Q: The target is an ester cyclase, with this sequence: MAEGTGLLRRFYEEVLVGGNLALIDEFVLDDIQDHVEPMPGQPQGKDGVKFYTNVIRTAFPDLSVKLEPAFADGNLEASHVVMSGTHKGEFMGIPASGKSVQFSNTDIIRIDDGKVAEHWGSSDTLSLMQQIGAAPVAPA

The starting minibinder is: GKIKGIFISPNGRAALIFGENRIFLAGVSLKSPTTVVLTVFISRPAKVESHEEIEFPASKLDEAIAELLRRVEEFVKEVS

Predicted complex (target, then binder):
């Protein structure tokens, strides 16, 4: 159940799932500092957030999300986000596999004057790549 | 200090600890077909305290998970 209590939740529910990309202009700083290593071709700043959104929505147009847990204190928000969907479009050069996927992101953002200014995070991309049958990942 | 919440994912590849004075984030992600990276981030409200990226061969995924859990234990002891 989405309650819209913070910007992380709004990004995942309204932008990533809901497709309202204009909201990125509303609550993400133009020069957001993202400490996560960029994907190939991902630009710096707010355009990088739009790039990520487009990649994910292309690959998983039926995406759903669940933020558990979600925390906020002062100008920081943090959440663990379980993402579920079907690999129905190209993902980073890998053609649609039709497979159901579930993978997670863990994020912290710093908010400055009502906008996301800084982001740290990690994504369980190993689980994702294994589920879609992409290139073999080294054995665990 | 007070811990307001602790989360460790079932597969041990993610942790988030939220406390009165600090936030802890740890995660294991795929960097390349042969390398995973353990990210460990600790901040205070309004201040980054540390940010580490530790690489492991993908064949040593279990070691990356063990280190994540060791860092969780270390952080909990420090803020308790």
């Amino acid at each position: 159940m989405a309650e819209g209590t913070g910007l992380l939740r709004r990004f995942y529910e309204e932008v990533l799932v809901g497709g309202n990309l204009a909201l990125i202009d509303e609550f993400v700083l133009d020069d957001i500092q993202d400490h996560v290593e960029p994907m190939p071709g991902q630009p710096q700043g707010k355009d990088g957030v739009k790039f990520y959104t487009n990649v994910i929505r292309t690959a998983f147009p039926d995406l759903s999300v669940k933020l558990e847990p979600a925390f906020a204190d002062g100008n920081l928000e943090a959440s663990h986000v379980v993402m579920s969907g079907t690999h129905k479009g190209e993902f980073m050069g890998i053609p649609a596999s039709g497979k159901s996927v579930q993978f997670s992101n863990t994020d912290i953002i710093r908010i400055d004057d009502g906008k996301v200014a800084e982001h740290w995070g990690s994504s369980d991309t190993l689980s994702l790549m294994q589920q879609i049958g992409a290139a073999p990942v080294a054995p665990a | 200090g007070k811990i307001k919440g602790i989360f460790i994912s079932p597969n041990g590849r993610a942790a988030l600890i939220f406390g009165e004075n600090r936030i802890f984030l740890a995660g294991v992600s795929l960097k390349s077909p042969t390398t995973v990276v353990l990210t460990v981030f600790i901040s205070r409200p309004a201040k980054v305290e540390s940010h580490e990226e530790i690489e492991f061969p993908a064949s040593k995924l279990d070691e990356a998970i063990a280190e994540l859990l060791r860092r969780v234990e270390e952080f909990v002891k420090e803020v308790s």

A: All the structures and binding outcomes discussed here are computed, and none is a measurement.

Q: What does the first step, H51E in the binder's fifth strand, do?

A: It is expected to leave binding about the same, so the starting design remains the baseline. His51 rests against target His35 and Trp120, whereas glutamate hydrogen-bonds to His35. The polar contact may make up for the lost ring packing.

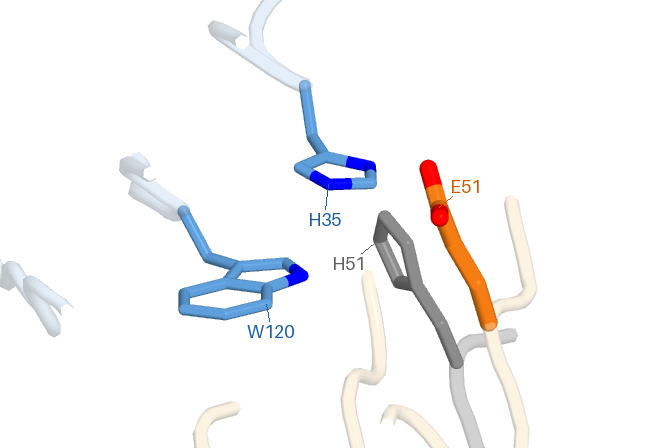
H51E is shown with the old side chain in gray, the new one in orange, and target His35 and Trp120 in blue. Dashes in these pictures mark polar contacts in a single prediction; the text counts only contacts that most of the models share.

Q: And P33D, in a loop?

A: Predicted binding hardly changes. Pro33 only grazes target Pro136 and Val137. Aspartate sits more fully against Pro136, to no evident benefit.

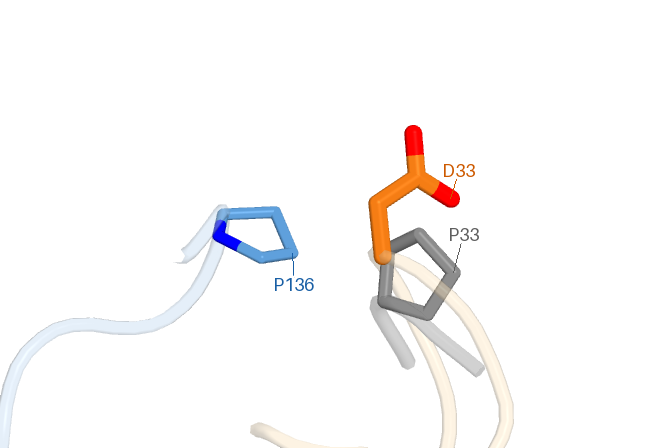
P33D is shown beside target Pro136.

Q: How does L30K in the third strand fare?

A: This variant is expected to be a far weaker binder. Leu30 lies against target Thr125 and Leu126 and makes a backbone hydrogen bond to Thr125. With lysine, the binder cannot be placed reliably, so its contacts are unknown. A positive charge may be poorly tolerated beside this largely nonpolar stretch of helix.

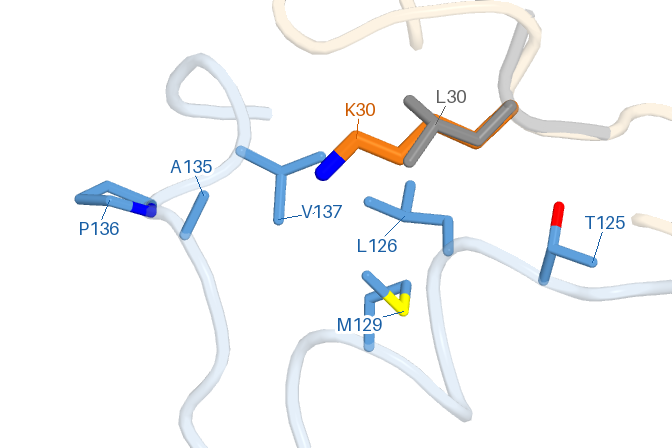
L30K is overlaid on the baseline pose, with target Thr125, Leu126 and Met129.

Q: What about L16K in the second strand?

A: A weaker binder is predicted. Leu16 nestles among target Phe71, Ala78, Ser79 and Thr106. Lysine hydrogen-bonds to the Ser79 backbone and touches His80 and Thr106, but gives up Phe71 and Ala78. The new bond probably cannot repay the lost hydrophobic packing and the cost of drawing a charge out of water.

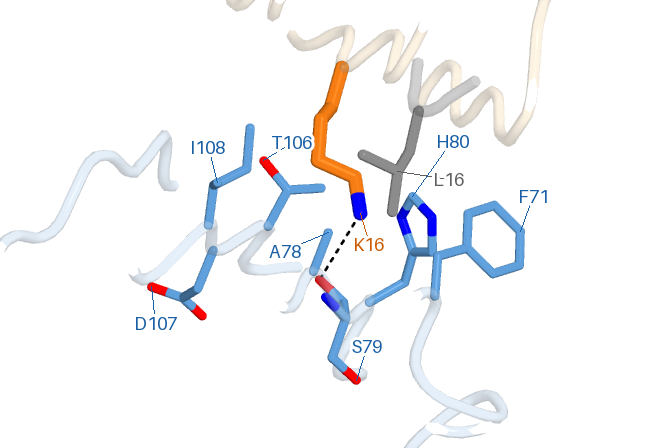
L16K appears among target Phe71, Ala78, Ser79, His80 and Thr106.

Q: What comes of S43V in the fourth strand?

A: It should bind much like the baseline. Ser43 just brushes target Leu76, while valine reaches Ile108 and Trp120. Binder Phe41 meanwhile loses its contact with Ile108, so the packing may simply be redistributed.

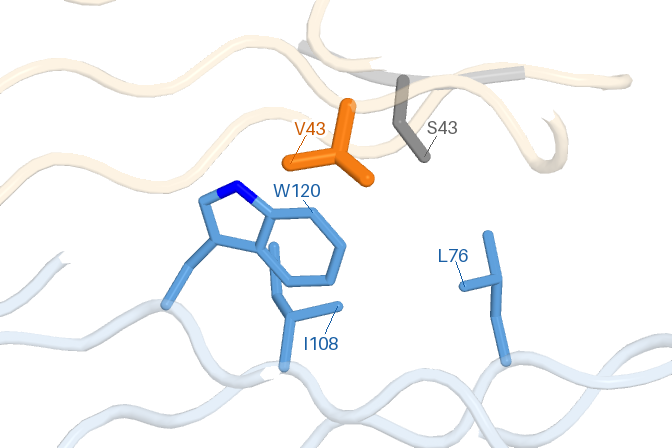
S43V is drawn with target Leu76, Ile108 and Trp120.

Q: And K4I in the first strand?

A: No real change in binding is expected. Neither lysine nor isoleucine makes lasting contact with the target in these models, so the added hydrophobic surface has no obvious partner.

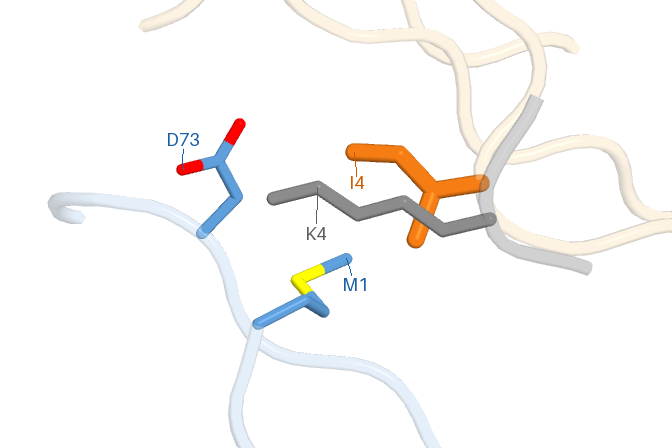
K4I is shown with target Met1 and Asp73.

Q: Where does S29L, in the third strand, leave the design?

A: It is expected to be a weaker binder. Ser29 skims target Ser122, Ser123 and Thr125, and leucine still only skims the two serines. Binder Leu30 stops packing against Thr125, and binder Arg13 loses target Leu126 and Ser127. The extra bulk seems to unsettle nearby contacts while adding none of its own.

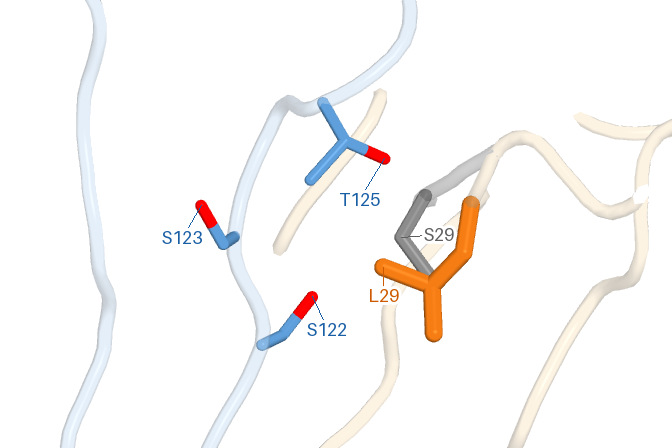
S29L sits beside target Ser122, Ser123 and Thr125.

Q: Back at binder position 30, what does L30N do?

A: Binding is predicted to hold level. Asparagine keeps the backbone bond to target Thr125 and the packing against Thr125 and Leu126, and adds hydrogen bonds to Thr125 and the Leu126 backbone. Polarity alone is therefore unlikely to explain the lysine result, which points instead to charge or length.

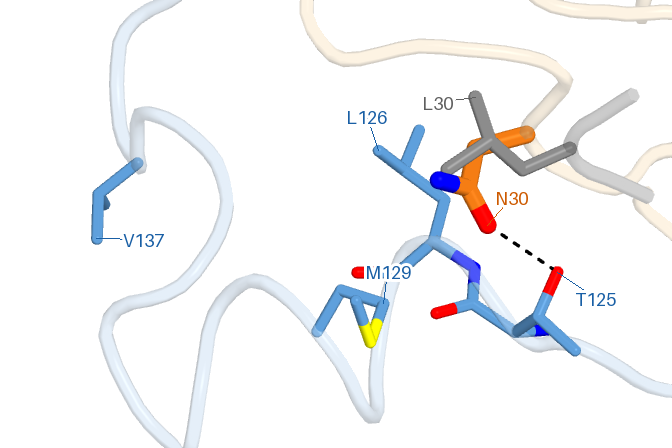
L30N is shown with target Thr125, Leu126, Met129 and Val137.

Q: How about L61F, in the binder's helix?

A: The prediction is a binder of similar strength. Both side chains lean on target Leu126. The ring also reaches target Pro139, but binder Arg13 loses its contacts with Leu126 and Ser127, perhaps cancelling the gain.

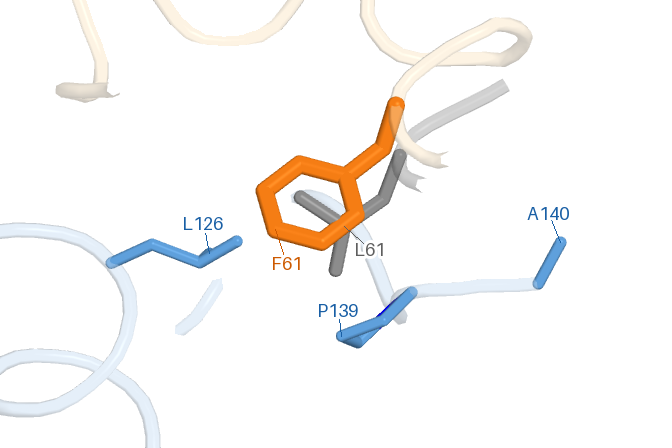
L61F appears with target Leu126, Pro139 and Ala140.

Q: What follows from G27E in the third strand?

A: Weaker binding is expected. Gly27 lies at the edge of contact with target Ser122. Glutamate presses on target Ser123 and hydrogen-bonds to its backbone, but the binder shifts, losing the bonds from its Leu30 to target Thr125 and from its Arg13 to target Ser127. The baseline pose probably has little room for a long side chain here.

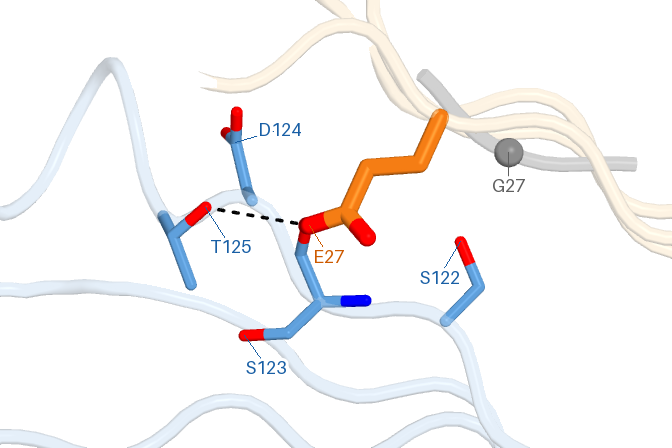
G27E is drawn with target Ser122, Ser123, Asp124 and Thr125.

Q: What is the effect of H51W?

A: It comes out as neither a stronger nor a weaker binder in the predictions. Tryptophan meets target His35 and Trp120, as histidine does. With glutamate also tolerated, this position appears undemanding.

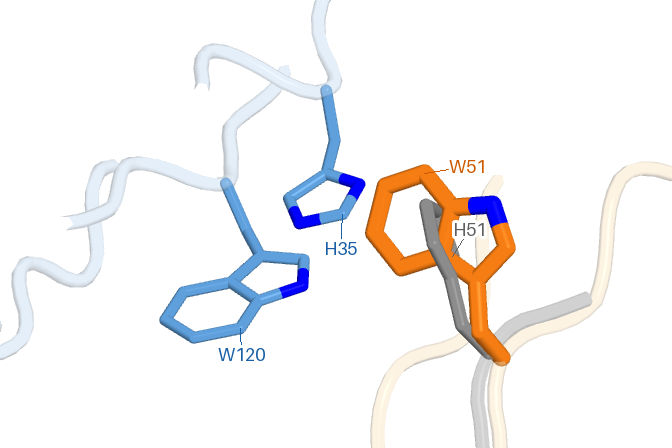
H51W is shown beside target His35 and Trp120.

Q: And the substitution K4H?

A: Expected binding stays about where it is. Histidine picks up target Met1, where lysine has no stable partner, but touching the end of the target's chain seems to count for little.

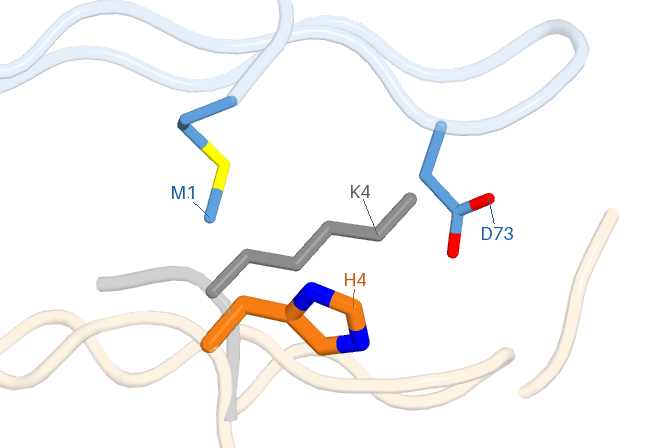
K4H appears with target Met1 and Asp73.

Q: What happens with R13Y, in a loop?

A: A comparable binder is predicted. Arg13 forms a salt bridge with target Asp124 and a hydrogen bond to Ser127. Tyrosine drops both but still lies against Asp124 and Leu126. Those polar bonds may be worth little overall, as is common where water competes for them.

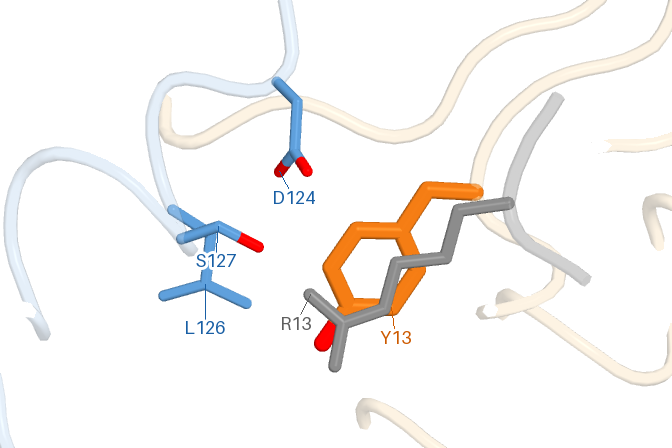
R13Y is shown with target Asp124, Leu126 and Ser127.

Q: How does L30Q compare?

A: It is expected to bind about as well as the baseline, which is still the starting design. Glutamine no longer packs against target Thr125, but retains the backbone bond to it and the contact with Leu126. Like asparagine, it suggests that a neutral amide can stand in for leucine here.

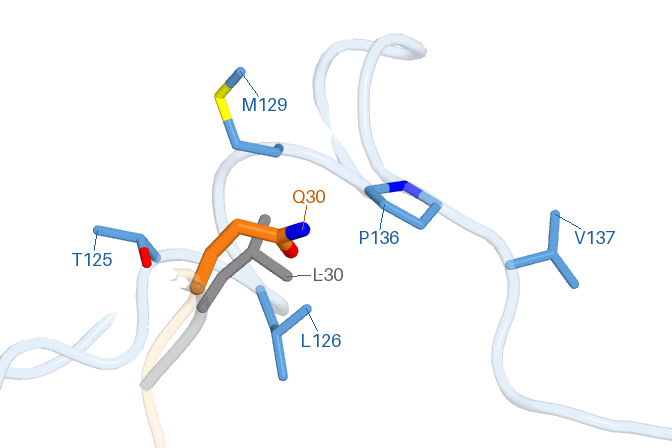
L30Q is drawn with target Thr125, Leu126, Met129, Pro136 and Val137.

Q: What about F41W, in the fourth strand?

A: This is expected to be a far stronger binder, and it becomes the baseline. Phe41 contacts target Ile108 and Trp120. Tryptophan keeps Trp120 and exchanges Ile108 for His35 and Val36, so its larger ring spans a target strand and a loop. Elsewhere, binder Phe18 gains target Leu76, binder Ile23 gains Trp120, and binder Glu20 forms a backbone hydrogen bond to target Asp73. The broad indole may help the whole sheet seat better.

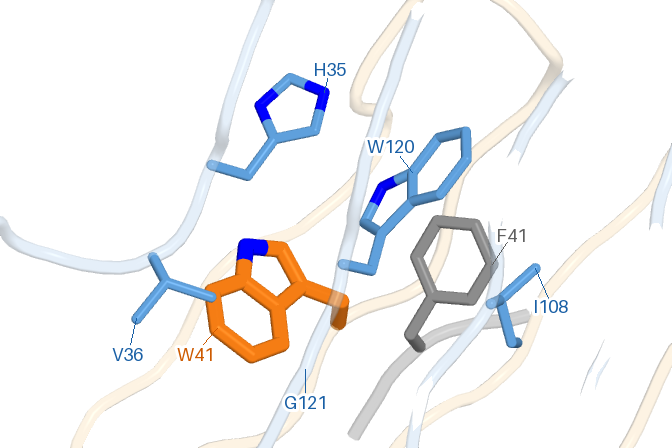
F41W appears among target His35, Val36, Ile108, Trp120 and Gly121.

Q: On that baseline, what does the loop substitution A58L do?

A: It gives a stronger predicted binder and is carried forward with F41W. Ala58 has no consistent contact with the target, whereas leucine reaches target Leu126 and Pro136. The longer side chain probably buries nonpolar surface that alanine leaves uncovered.

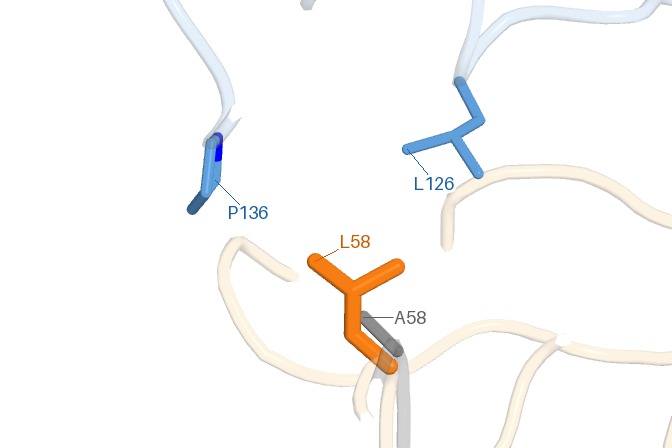
A58L is shown with target Leu126 and Pro136.

Q: And F18K, in the second strand?

A: The variant is expected to be a weaker binder, so phenylalanine stays. Phe18 covers target Phe71, Ala72, Asp73 and Ala78. Lysine keeps Phe71 and forms a salt bridge with Asp73, but loses both alanines, and binder Glu20 loses its backbone bond to Asp73. The charge pair apparently cannot replace the ring's broad coverage.

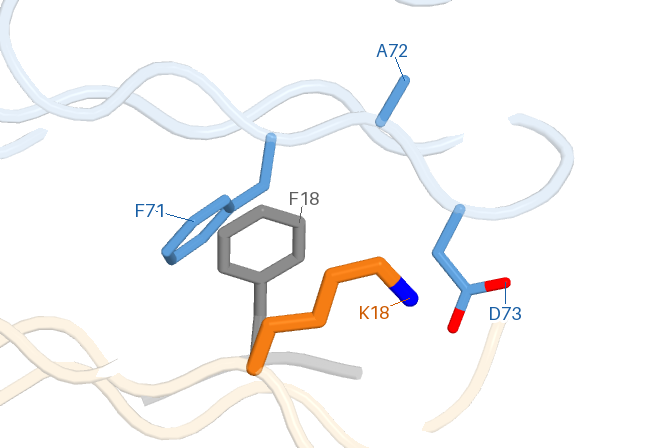
F18K is shown with target Phe71, Ala72 and Asp73, the old binder overlaid on the new pose.

Q: How does the W41V step turn out?

A: Binding is predicted to weaken, and tryptophan is retained. In the baseline, Trp41 touches target His35 and Trp120. Valine contacts Ile108 and Trp120, as phenylalanine does. The binder also shifts, and its Phe18 comes away from target Ala72, Asp73 and Ala78. This supports the idea that tryptophan's size helps set the pose.

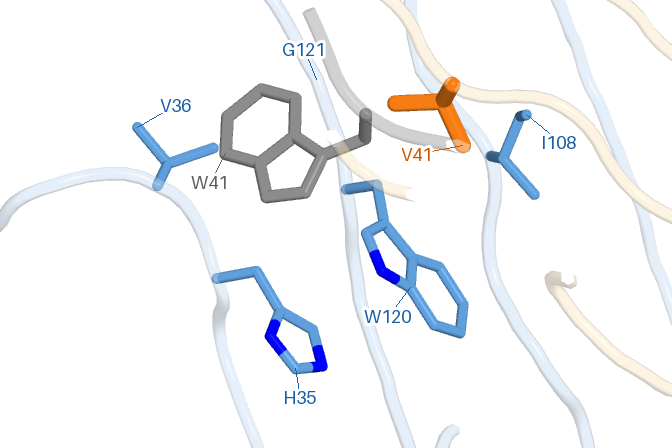
W41V is drawn with target His35, Val36, Ile108, Trp120 and Gly121.

Q: What does R44F do in the fourth strand?

A: A weaker binder is expected, so the baseline stands. Arg44 only brushes target Trp120, and phenylalanine finds no lasting partner, so direct contacts do not explain the drop. The effect may be indirect, since binder Ile23 and Leu25 lose Trp120 and binder Glu20 loses its bond to target Asp73.

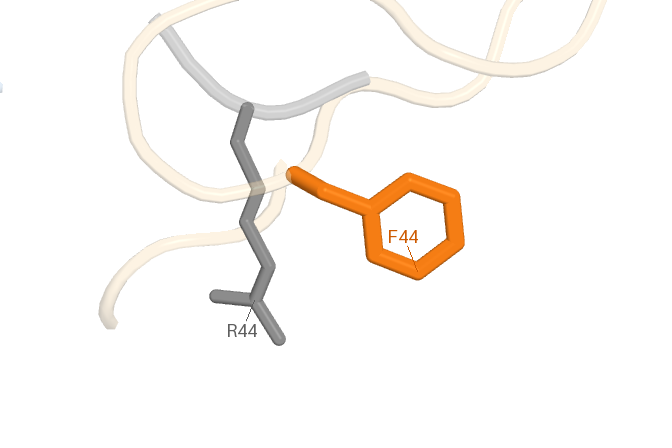
R44F is shown with the old binder overlaid on the new pose and no target residue near enough to draw.

Q: Which design is best overall?

A: It is F41W/A58L, which is expected to be a far stronger binder than the start and has a confidently modelled interface. Its sequence is: GKIKGIFISPNGRAALIFGENRIFLAGVSLKSPTTVVLTVWISRPAKVESHEEIEFPLSKLDEAIAELLRRVEEFVKEVS

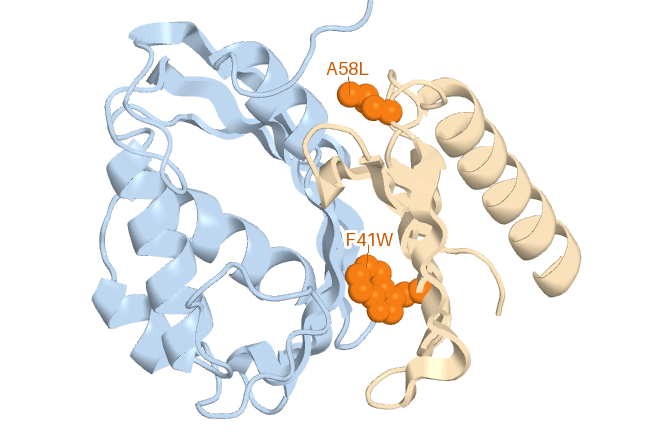
The final complex shows the target in pale blue and the binder in pale orange, with the F41W/A58L side chains as orange spheres.

Q: What does this target want from a binder?

A: The predictions favor a hydrophobic sheet face laid across the target's strands. At binder position 41, they prefer tryptophan to phenylalanine or valine, against target His35 and Trp120. Binder Leu16 and Phe18 cover the patch around target Phe71 and Ala78, and both do better than lysine. Binder Ile23 and Leu25 meet target Ile108 and Trp120, though no step tests them.

Around target Leu126, they favor leucine over alanine at binder position 58. Position 61 accepts leucine or phenylalanine, and position 30 accepts leucine or a neutral amide, each keeping the backbone bond to target Thr125. Binder positions 4, 13, 33, 43 and 51 tolerate the substitutions tried in the starting design.

The predictions disfavor lysine at binder positions 16, 18 and especially 30, as well as phenylalanine in place of Arg44. They also suggest keeping binder Gly27 and Ser29 small, where the sheet runs close to target Ser122. A new hydrogen bond or salt bridge is not expected to help here when it costs nonpolar packing or displaces the binder.